A phenylalanine flanked by acidic residues on a helix is the landmark of this site, which also takes in several strands and arginine-bearing loops. The target is 2-amino-4-hydroxy-6-hydroxymethyldihydropteridine diphosphokinase from Actinomycetota, an enzyme of folate synthesis.

Target sequence: MSNGPFDIDVDTLGNMRPISKVVFSFGSNQGDSPAILTRAVEVLAETPDLIVVDVSPVYQTPFQGDGPEQDDYLNLVVLAESTLEPMTLLDRAFAIEESFGRERTVPNGPRTLDIDIIMVGKRTSEEDIELPHPRAHERAFVLVPWLDIDPTGEIAGAGPIAELVKHVDRTGVIRRDDIVIANPGRR

Starting nanobody (VHH): QVQLVESGGALVQPGGSLRLSCAASGFTISGYRMRWYRQAPGKEREWVAYIIGSFGSTSYEDSVKGRFTISRDDARNTVYLQMNSLKPEDTAVYYCAKDFGLNGDIEGFSWGQGTQVTVSS

This is the structural model for those sequences.
């Protein structure tokens, strides 16, 4: 018996596509980031063949790049279930980012919205899209919000996120309970 | 290991055309947002165009829209930038990049060495 109602056993379903657990990381550090993140989660939830299962608390995290001085990020993690292929999920994430992306003209500058695919089921891929995301296991802004909503989560090849989070730098990672972004699927 | 090798940069007259190539190895380009950037002398590196996804969706910076075309050949693992109606303002080193950052972090980008484009009479 799996740990959830969403088994991915394709062979027993016949004409149905496999249902995969998908983990997304959302980030924003330009514009009205709470409103942007709220709308982005709503738009993701409108995706055919995708169900938003849970949305993490929002975290404020320090900008860690080498680019111009920038405000902190607001980050969250979205758990979803989907029968979509990884490249379709990537295309969808890209389309959502682009609906907010007109202001980006400088490399490593402020970002209105970033949506990254962390994992799609237990897939490991080096061909079309690298899965799991190869840097996710190193980033508190991914692991901390994810752990809040998925205590048994794992990254293939790296292990349980509950263990991984003990080894990342959490300095400046602040839970923002004053910013609430609801799961649109639980209205 | 990821490698990106740009080529095709040259000296051209205003109104001329060039096609830049970016040969990629160590990864499959269709799984990533592949980008062209440029850096003029004394200026910040700026985004020019990108191509992404299974359908090869494209986007362009406003000053090049209608003049430049990004494309790719998945079988050759190569990205192209066709540059038409070139202007002196297009003079720059052009870089190909693989975008794989979290939070859009440029540290996740892999960059080529660049190819020089010079537009002058």
């Amino acid at each position: 018996m799996s740990n959830g109602p969403f088994d991915i056993d394709v062979d027993t379903l016949g004409n149905m596509r496999p249902i995969s657990k998908v983990v997304f990381s959302f980030g924003s550090n330009q514009g009205d980031s709470p409103a942007i993140l709220t709308r982005a989660v709503e738009v993701l939830a409108e995706t055919p063949d995708l169900i938003v299962v849970d949305v993490s608390p929002v975290y404020q995290t320090p900008f860690q790049g080498d680019g111009p001085e920038q405000d902190d990020y607001l980050n969250l993690v979205v758990l979803a279930e989907s029968t979509l292929e990884p490249m379709t999920l990537l295309d969808r994430a890209f389309a959502i980012e682009e609906s907010f992306g007109r202001e980006r003209t400088v490399p490593n500058g402020p970002r209105t919205l970033d949506i990254d695919i962390i994992m799609v089921g237990k897939r490991t891929s080096e061909e079309d899209i690298e899965l799991p995301h190869p840097r996710a296991h190193e980033r508190a802004f991914v692991l901390v919000p994810w752990l809040d909503i998925d205590p048994t989560g794992e990254i293939a090849g790296a292990g349980p996120i509950a263990e991984l989070v003990k080894h990342v730098d959490r300095t400046g990672v602040i839970r923002r309970d004053d910013i609430v972004i609801a799961n649109p699927g639980r209205r | 290991q990821v490698q990106l090798v740009e080529s095709g940069g040259a000296l051209v007259q205003p109104g001329g055309s060039l096609r830049l190539s970016c040969a990629a190895s160590g990864f499959t380009i269709s799984g990533y947002r592949m980008r062209w950037y440029r850096q003029a002398p004394g200026k910040e590196r700026e985004w020019v165009a990108y191509i992404i996804g299974s359908f090869g969706s494209t986007s362009y910076e406003d000053s090049v829209k209608g003049r430049f075309t990004i494309s790719r050949d998945d079988a050759r693992n190569t990205v192209y930038l066709q540059m038409n109606s070139l202007k002196p303002e297009d003079t720059a080193v052009y870089y190909c990049a693989k975008d794989f950052g979290l939070n859009g972090d440029i540290e996740g980008f892999s960059w080529g060495q660049g190819t020089q484009v010079t537009v002058s009479s």

Residues are numbered sequentially along each chain, not by an antibody scheme. All structures were computed, and every outcome came from comparing predicted interfaces rather than from measurement. Each mutant was built on and judged against the reference, the best design up to that point.

## Mutant 1: R33M

In the binder's CDR1, R33 lay against target F94 and formed a salt bridge with E97, close to the like charges of target R104 and R111. With methionine there, the nanobody was predicted to bind more weakly, and R33 stayed. No reliable pose emerged, but losing the salt bridge may have outweighed any relief from repulsion.

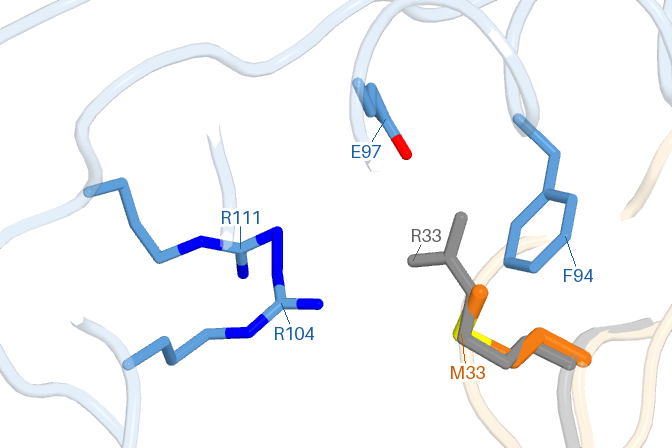
R33M laid onto the reference pose, with the old side chain gray, the new one orange, and target F94, E97, R104 and R111 blue. Only one of the repeated predictions is pictured each time, with dashes for its possible hydrogen bonds; the text follows the consensus of the predictions, so the two can differ.

## Mutant 2: N103I

N103 in CDR3 touched target Y73 and F141 and hydrogen-bonded to N75, while its backbone bonded to Y73 and D116. The mutant was predicted to bind more weakly and was dropped. Its placement was uncertain, though an isoleucine side chain cannot hydrogen-bond and probably suited these polar surroundings less well.

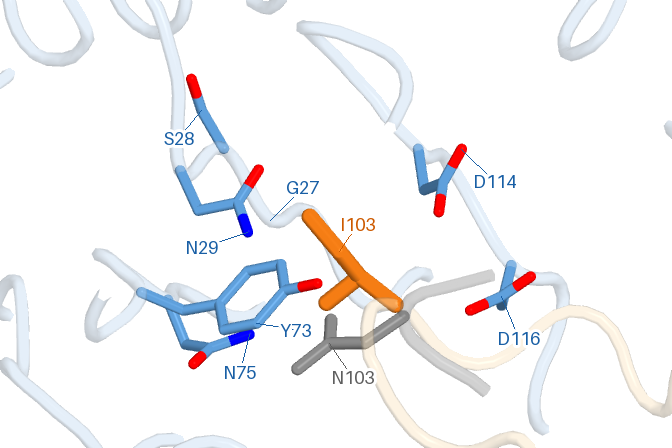
N103I among target residues including Y73, N75, D114 and D116.

## Mutant 3: R33A

This replacement cut binder R33, the partner of target F94 and E97, back to a methyl group. Predicted binding was weaker, so the reference stood. There was no dependable pose, but the similar results for alanine and methionine suggested that the arginine's charged tip mattered.

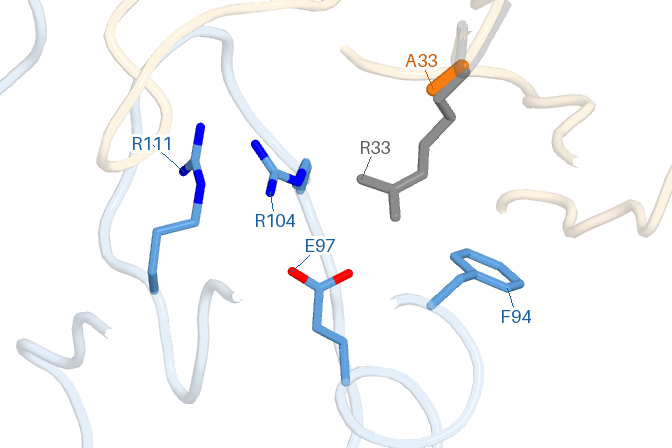
R33A with target F94, E97, R104 and R111.

## Mutant 4: R33K/S57G/L102I

Binder R33 paired with target E97, S57 in CDR2 had no lasting contact, and L102 in CDR3 nestled among target D116, H133, R135, R139 and F141. The triple mutant was predicted to bind more weakly and was set aside. It could not be placed with confidence. Lysine kept the charge and isoleucine the hydrophobicity, so shape may have mattered, as might the glycine's flexibility.

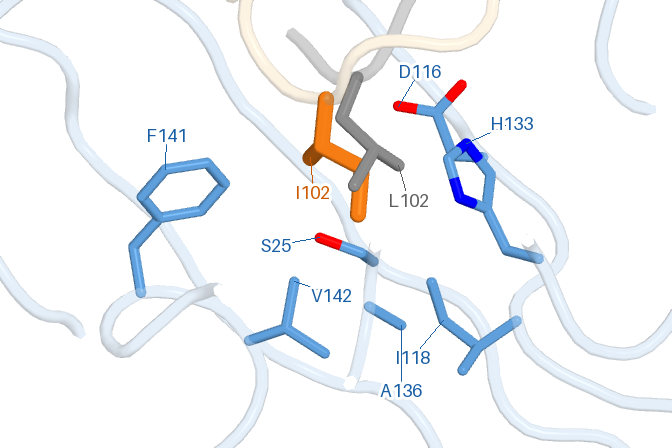
L102I with target residues including D116, I118, H133 and F141.

## Mutant 5: G101H/G104K/I106L

Within CDR3, G101 grazed target D116 and H133, the G104 backbone bonded to target D114, and I106 rested on target N108. Together the replacements weakened predicted binding, and none was kept. The pose was unresolved. Crowding of the loop was one possible cause, but no single replacement could be blamed.

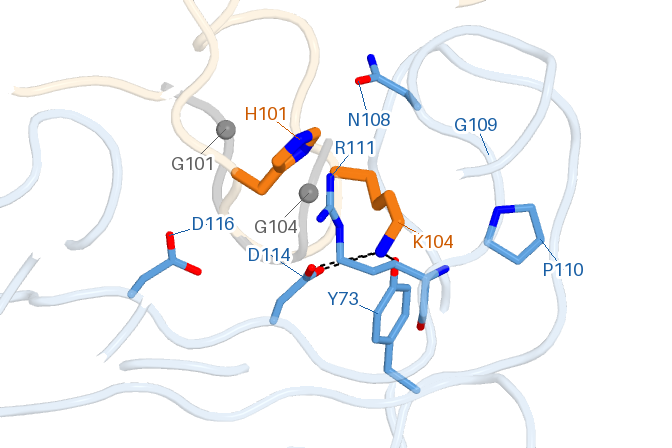
G104K and G101H near target residues including N108, R111, D114 and D116.

## Mutant 6: F100N

F100 in CDR3 lay across target E130, H133 and P134, with a backbone hydrogen bond to H133. The asparagine mutant was predicted to bind more tightly and became the reference. N100 gave up the ring's packing but made backbone bonds to both H133 and R135, and binder L102 now reached target V142. A smaller, polar side chain may have let the loop settle closer.

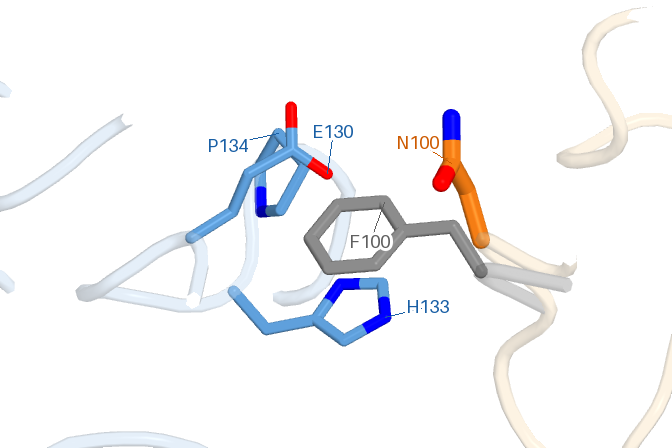
F100N beside target E130, H133 and P134.

## Mutant 7: G31L

G31 in CDR1 only brushed target M87, L90 and D128. With leucine, the design was predicted to bind much more weakly, leaving the reference unchanged. No trustworthy pose was available to explain this, and the nonpolar neighbours alone would not have suggested it.

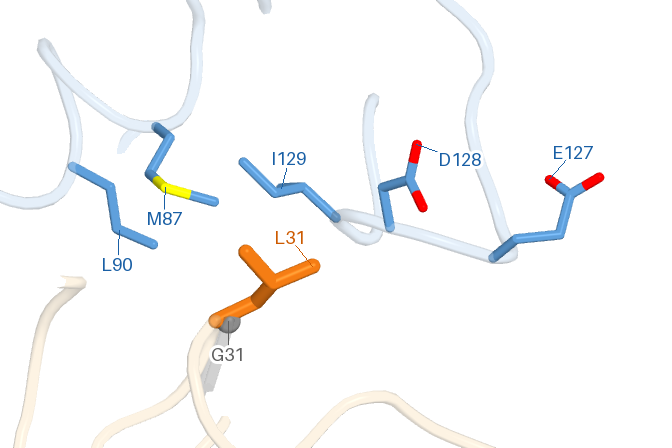
G31L with target M87, L90, E127, D128 and I129.

## Mutant 8: S30Y

The adjacent binder residue, S30, made glancing contact with target M87. Tyrosine gave weaker predicted binding and was not retained. Its ring did rest on M87, but binder L102 lost contact with target V142, so a gain at the rim may have disturbed the seating of CDR3.

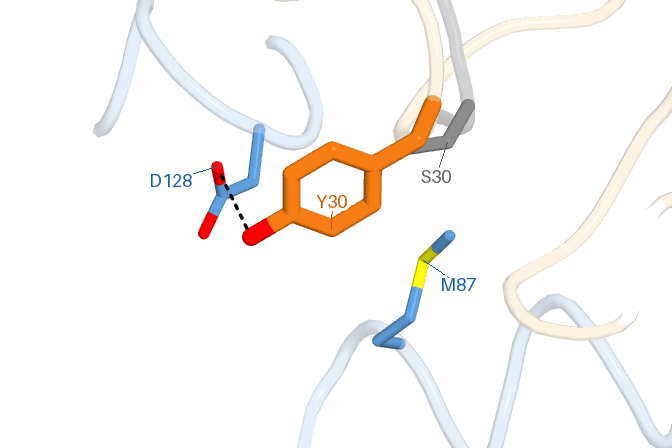
S30Y beside target M87 and D128.

## Mutant 9: L102D

Binder L102 was surrounded by target D116, H133, R135, A136, R139, F141 and V142. The aspartate mutant was predicted to bind far more weakly and was discarded. Although its pose was uncertain, a carboxylate would probably be costly to bury among nonpolar side chains and beside D116, even with arginines nearby.

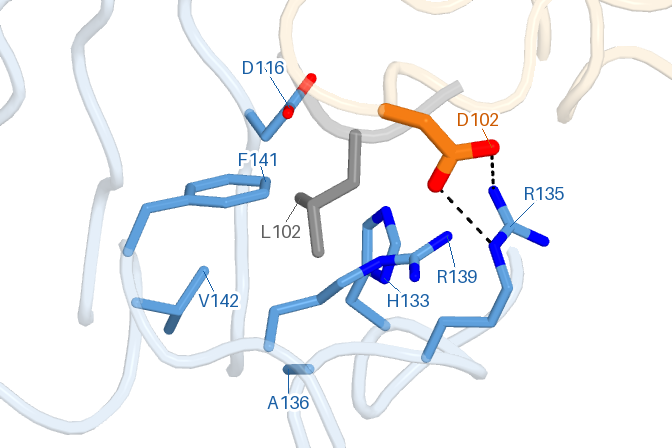
L102D among target residues including D116, R135, F141 and V142.

## Mutant 10: G53V

G53 in CDR2 lay just within reach of target D91 and F94. Binding was predicted to be weaker with valine, so glycine remained. V53 found no stable partner, and binder S54 lost its backbone bond to D91. CDR1 also traded contacts along target E127, D128 and E130. The branched side chain may have distorted CDR2 and shifted the binder.

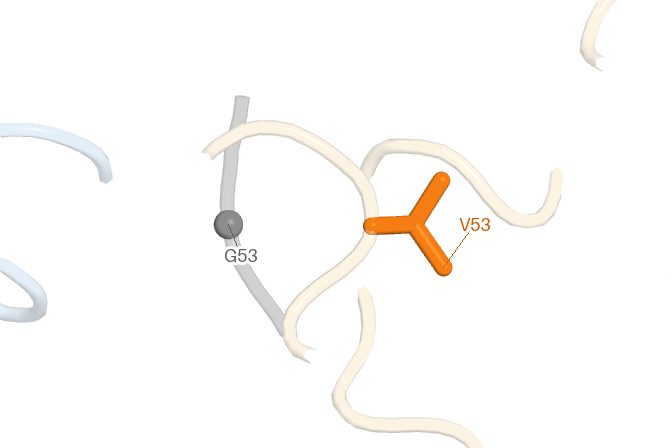
G53V with the old binder laid onto the new pose and no target residue near enough to draw.

## Mutant 11: F55I/S59R/G104Y

Neither F55 nor S59 in CDR2 had a persistent contact, and G104 in CDR3 skimmed target R104, R111 and D114. This combination was predicted to bind more tightly, and all three replacements entered the reference.

I55 packed against target D91 and F94, and Y104 against target P110. R59 formed a salt bridge with target E98, despite lying against the like-charged target R102. Binder R33 also gained a salt bridge to E98, while the backbone bond to target D116 passed from binder N103 to L102. Better coverage of the acidic helix plausibly helped, though no replacement was tested alone.

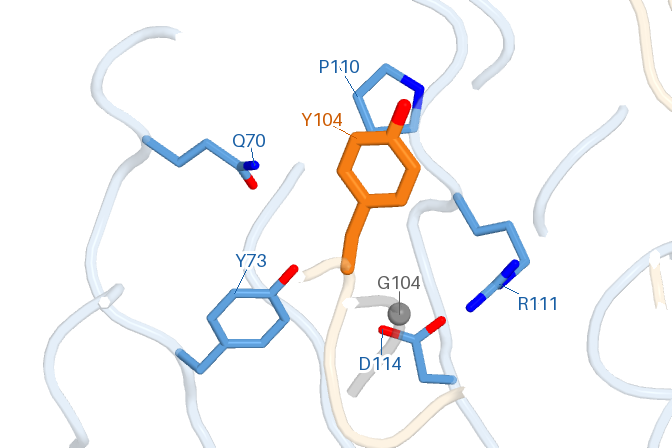
G104Y with target Q70, Y73, P110, R111 and D114.

## Mutant 12: G31L

In the updated reference, binder G31 lightly touched target M87, L90, F94 and D128. The leucine mutant was predicted to bind more tightly and was carried forward. L31 fitted against target M87, L90, D128 and I129, a largely nonpolar patch, and binder R59 gained a bond to the backbone of target E98. Since the same replacement had fared badly in mutant 7, F55I/S59R/G104Y may have positioned the binder so that leucine could be accommodated.

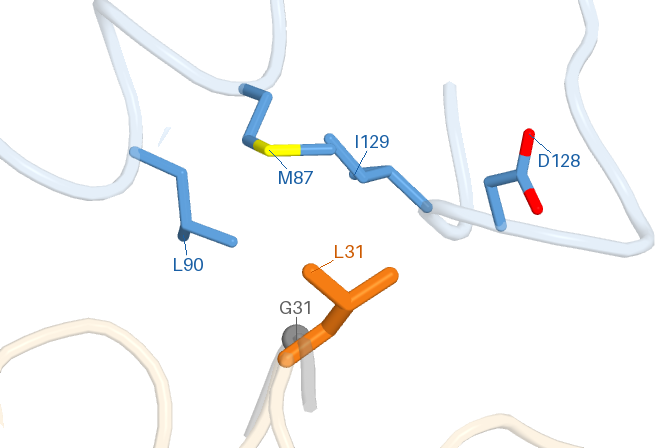
G31L with target M87, L90, D128 and I129.

## Mutant 13: Y50G

Y50 in CDR2 leaned on target E98 and hydrogen-bonded to it. Removing the side chain made predicted binding much weaker, and the tyrosine stayed. G50 held no steady contact, and binder R33 and I52 also let go of E98, with R33 turning to target F94, I115 and D116. The ring therefore seemed to organize its neighbours as well as making its own bond.

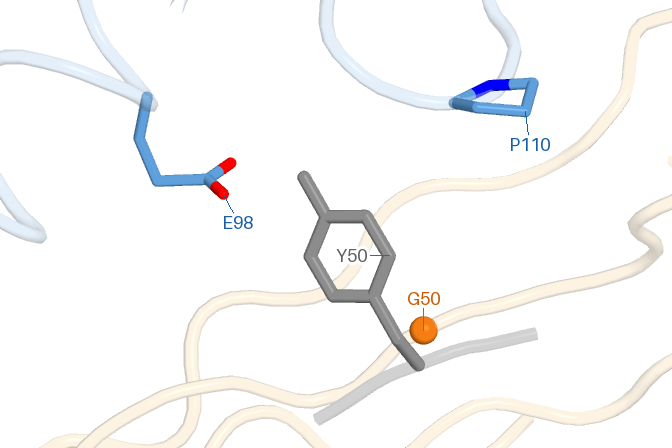
Y50G with target E98 and P110.

## Mutant 14: L102Q/Y104W/G108E

Binder L102 sat against target D116, H133, R135 and F141. Y104 now lay on target N108 and G109 and bonded to their backbone, while binder G108 scarcely met target R135. The mutant was predicted to bind far more weakly and was dropped. It had no reliable pose. Added polarity at 102 or loss of the tyrosine hydroxyl could have contributed, but the three effects were inseparable.

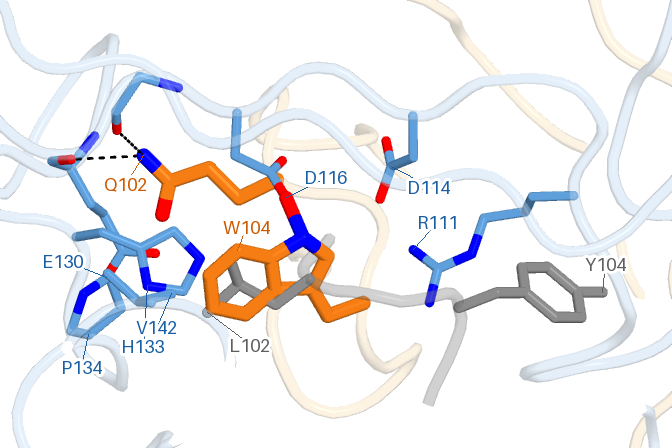
Y104W and L102Q with target residues including R111, D114, D116 and H133.

## Mutant 15: N100D

Binder N100 made backbone hydrogen bonds to target H133 and R135. Aspartate, almost identical in shape, led to much weaker predicted binding and was not adopted. D100 kept the bond to H133, lost the one to R135 and sat near target E130, making charge repulsion the likely cause. Farther away, binder I55 came off target D91 and F94.

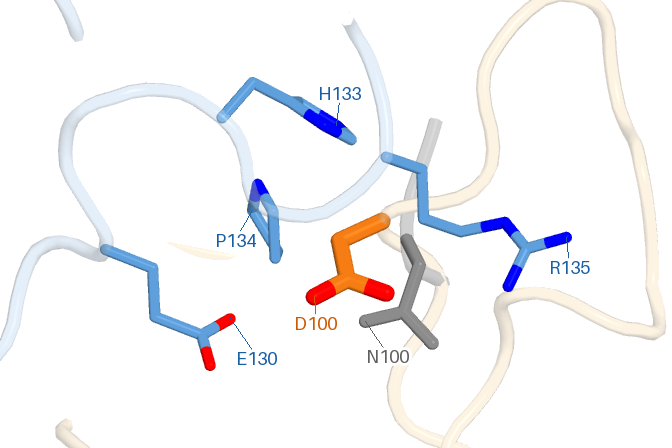
N100D beside target E130, H133, P134 and R135.

## Mutant 16: Y32F

Y32 in CDR1 rested on target E130 and hydrogen-bonded to its side chain and backbone. Without the hydroxyl, the nanobody was predicted to bind much more weakly, so the reference held. F32 merely grazed target F94 and D128, binder I55 lost its packing, and binder S57 lost a bond to target E98. The hydroxyl appeared to anchor more than its own loop.

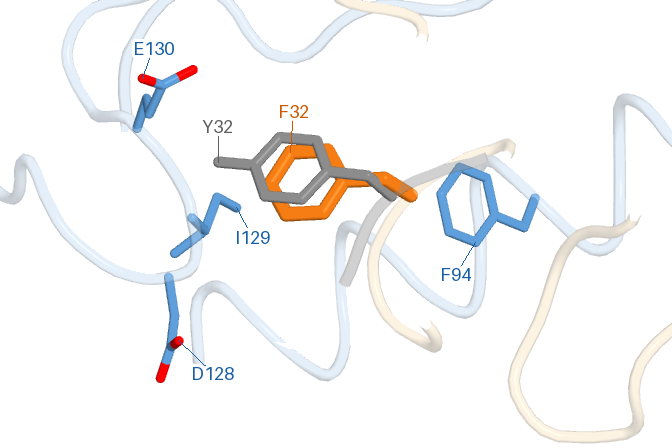
Y32F with target F94, D128, I129 and E130.

## Mutant 17: T28S/Y50L/D99S

Binder T28 was at the fringe of target E127 and D128, Y50 bonded to target E98, and D99 formed a salt bridge with target R111. Far weaker binding was predicted, and the set was rejected. No clear pose resulted. Losing the Y50 bond would fit mutant 13, but losing the salt bridge could also have mattered.

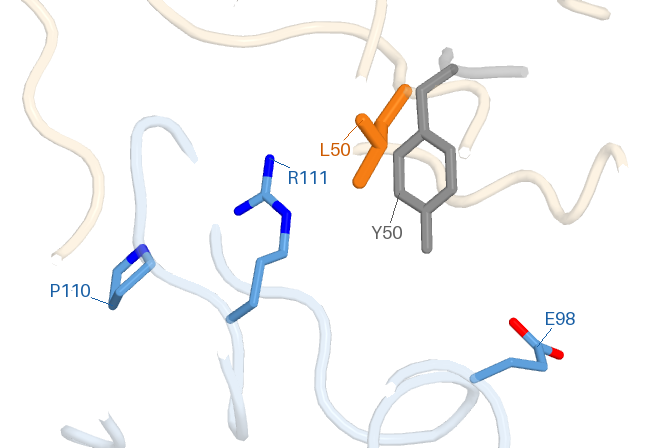
Y50L with target E98, P110 and R111.

## Mutant 18: R33F/R59G/Y104L

Binder R33 paired with target E97 and E98, R59 engaged target E98 and the backbone of target G101, and Y104 held target N108 and G109. This mutant was predicted to bind much more weakly and was not kept. Its placement was unreliable. Stripping both arginines from the acidic helix was a plausible cause, though Y104L may have added to it.

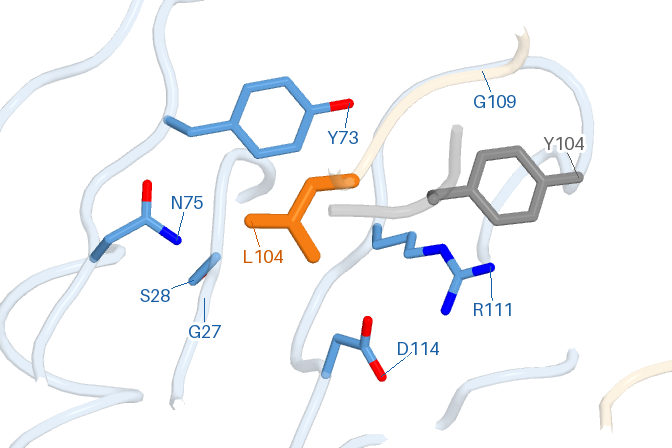
Y104L among target residues including Y73, N75, G109 and R111.

## What the predictions favor

The best design overall was mutant 12, which carried G31L/F55I/S59R/F100N/G104Y. Its interface was modelled with confidence, and it was predicted to bind far more tightly than the start.

Final sequence: QVQLVESGGALVQPGGSLRLSCAASGFTISLYRMRWYRQAPGKEREWVAYIIGSIGSTRYEDSVKGRFTISRDDARNTVYLQMNSLKPEDTAVYYCAKDNGLNYDIEGFSWGQGTQVTVSS

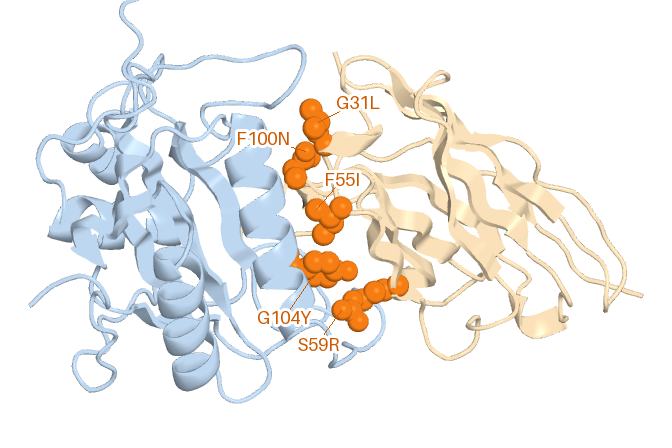
The final complex, with the target pale blue, the binder pale orange and the side chains that differ from the start as orange spheres.

Along the target's acidic helix, the predictions favor positive charge and hydrogen-bond donors: binder R33, Y50 and R59 converge on E97 and E98, while I52 and I55 cover F94. In CDR1 they favor a tyrosine at 32, whose hydroxyl holds target E130. Leucine at 31 suits target M87, L90 and I129, but it helped only once F55I/S59R/G104Y was present, and those three are supported only as a group.

In CDR3 they favor a small, neutral, polar residue at 100, leucine at 102 against target H133 and F141, and asparagine at 103 beside target Y73 and N75. Binder Y104 lies along target N108 and G109, and the acidic D99 and D105 meet target arginines, although neither aspartate was tested alone.

The predictions argue against negative charge at binder positions 100 and 102, valine at 53 and tyrosine at 30, and against removing the polar ends of Y32, R33, Y50 or N103.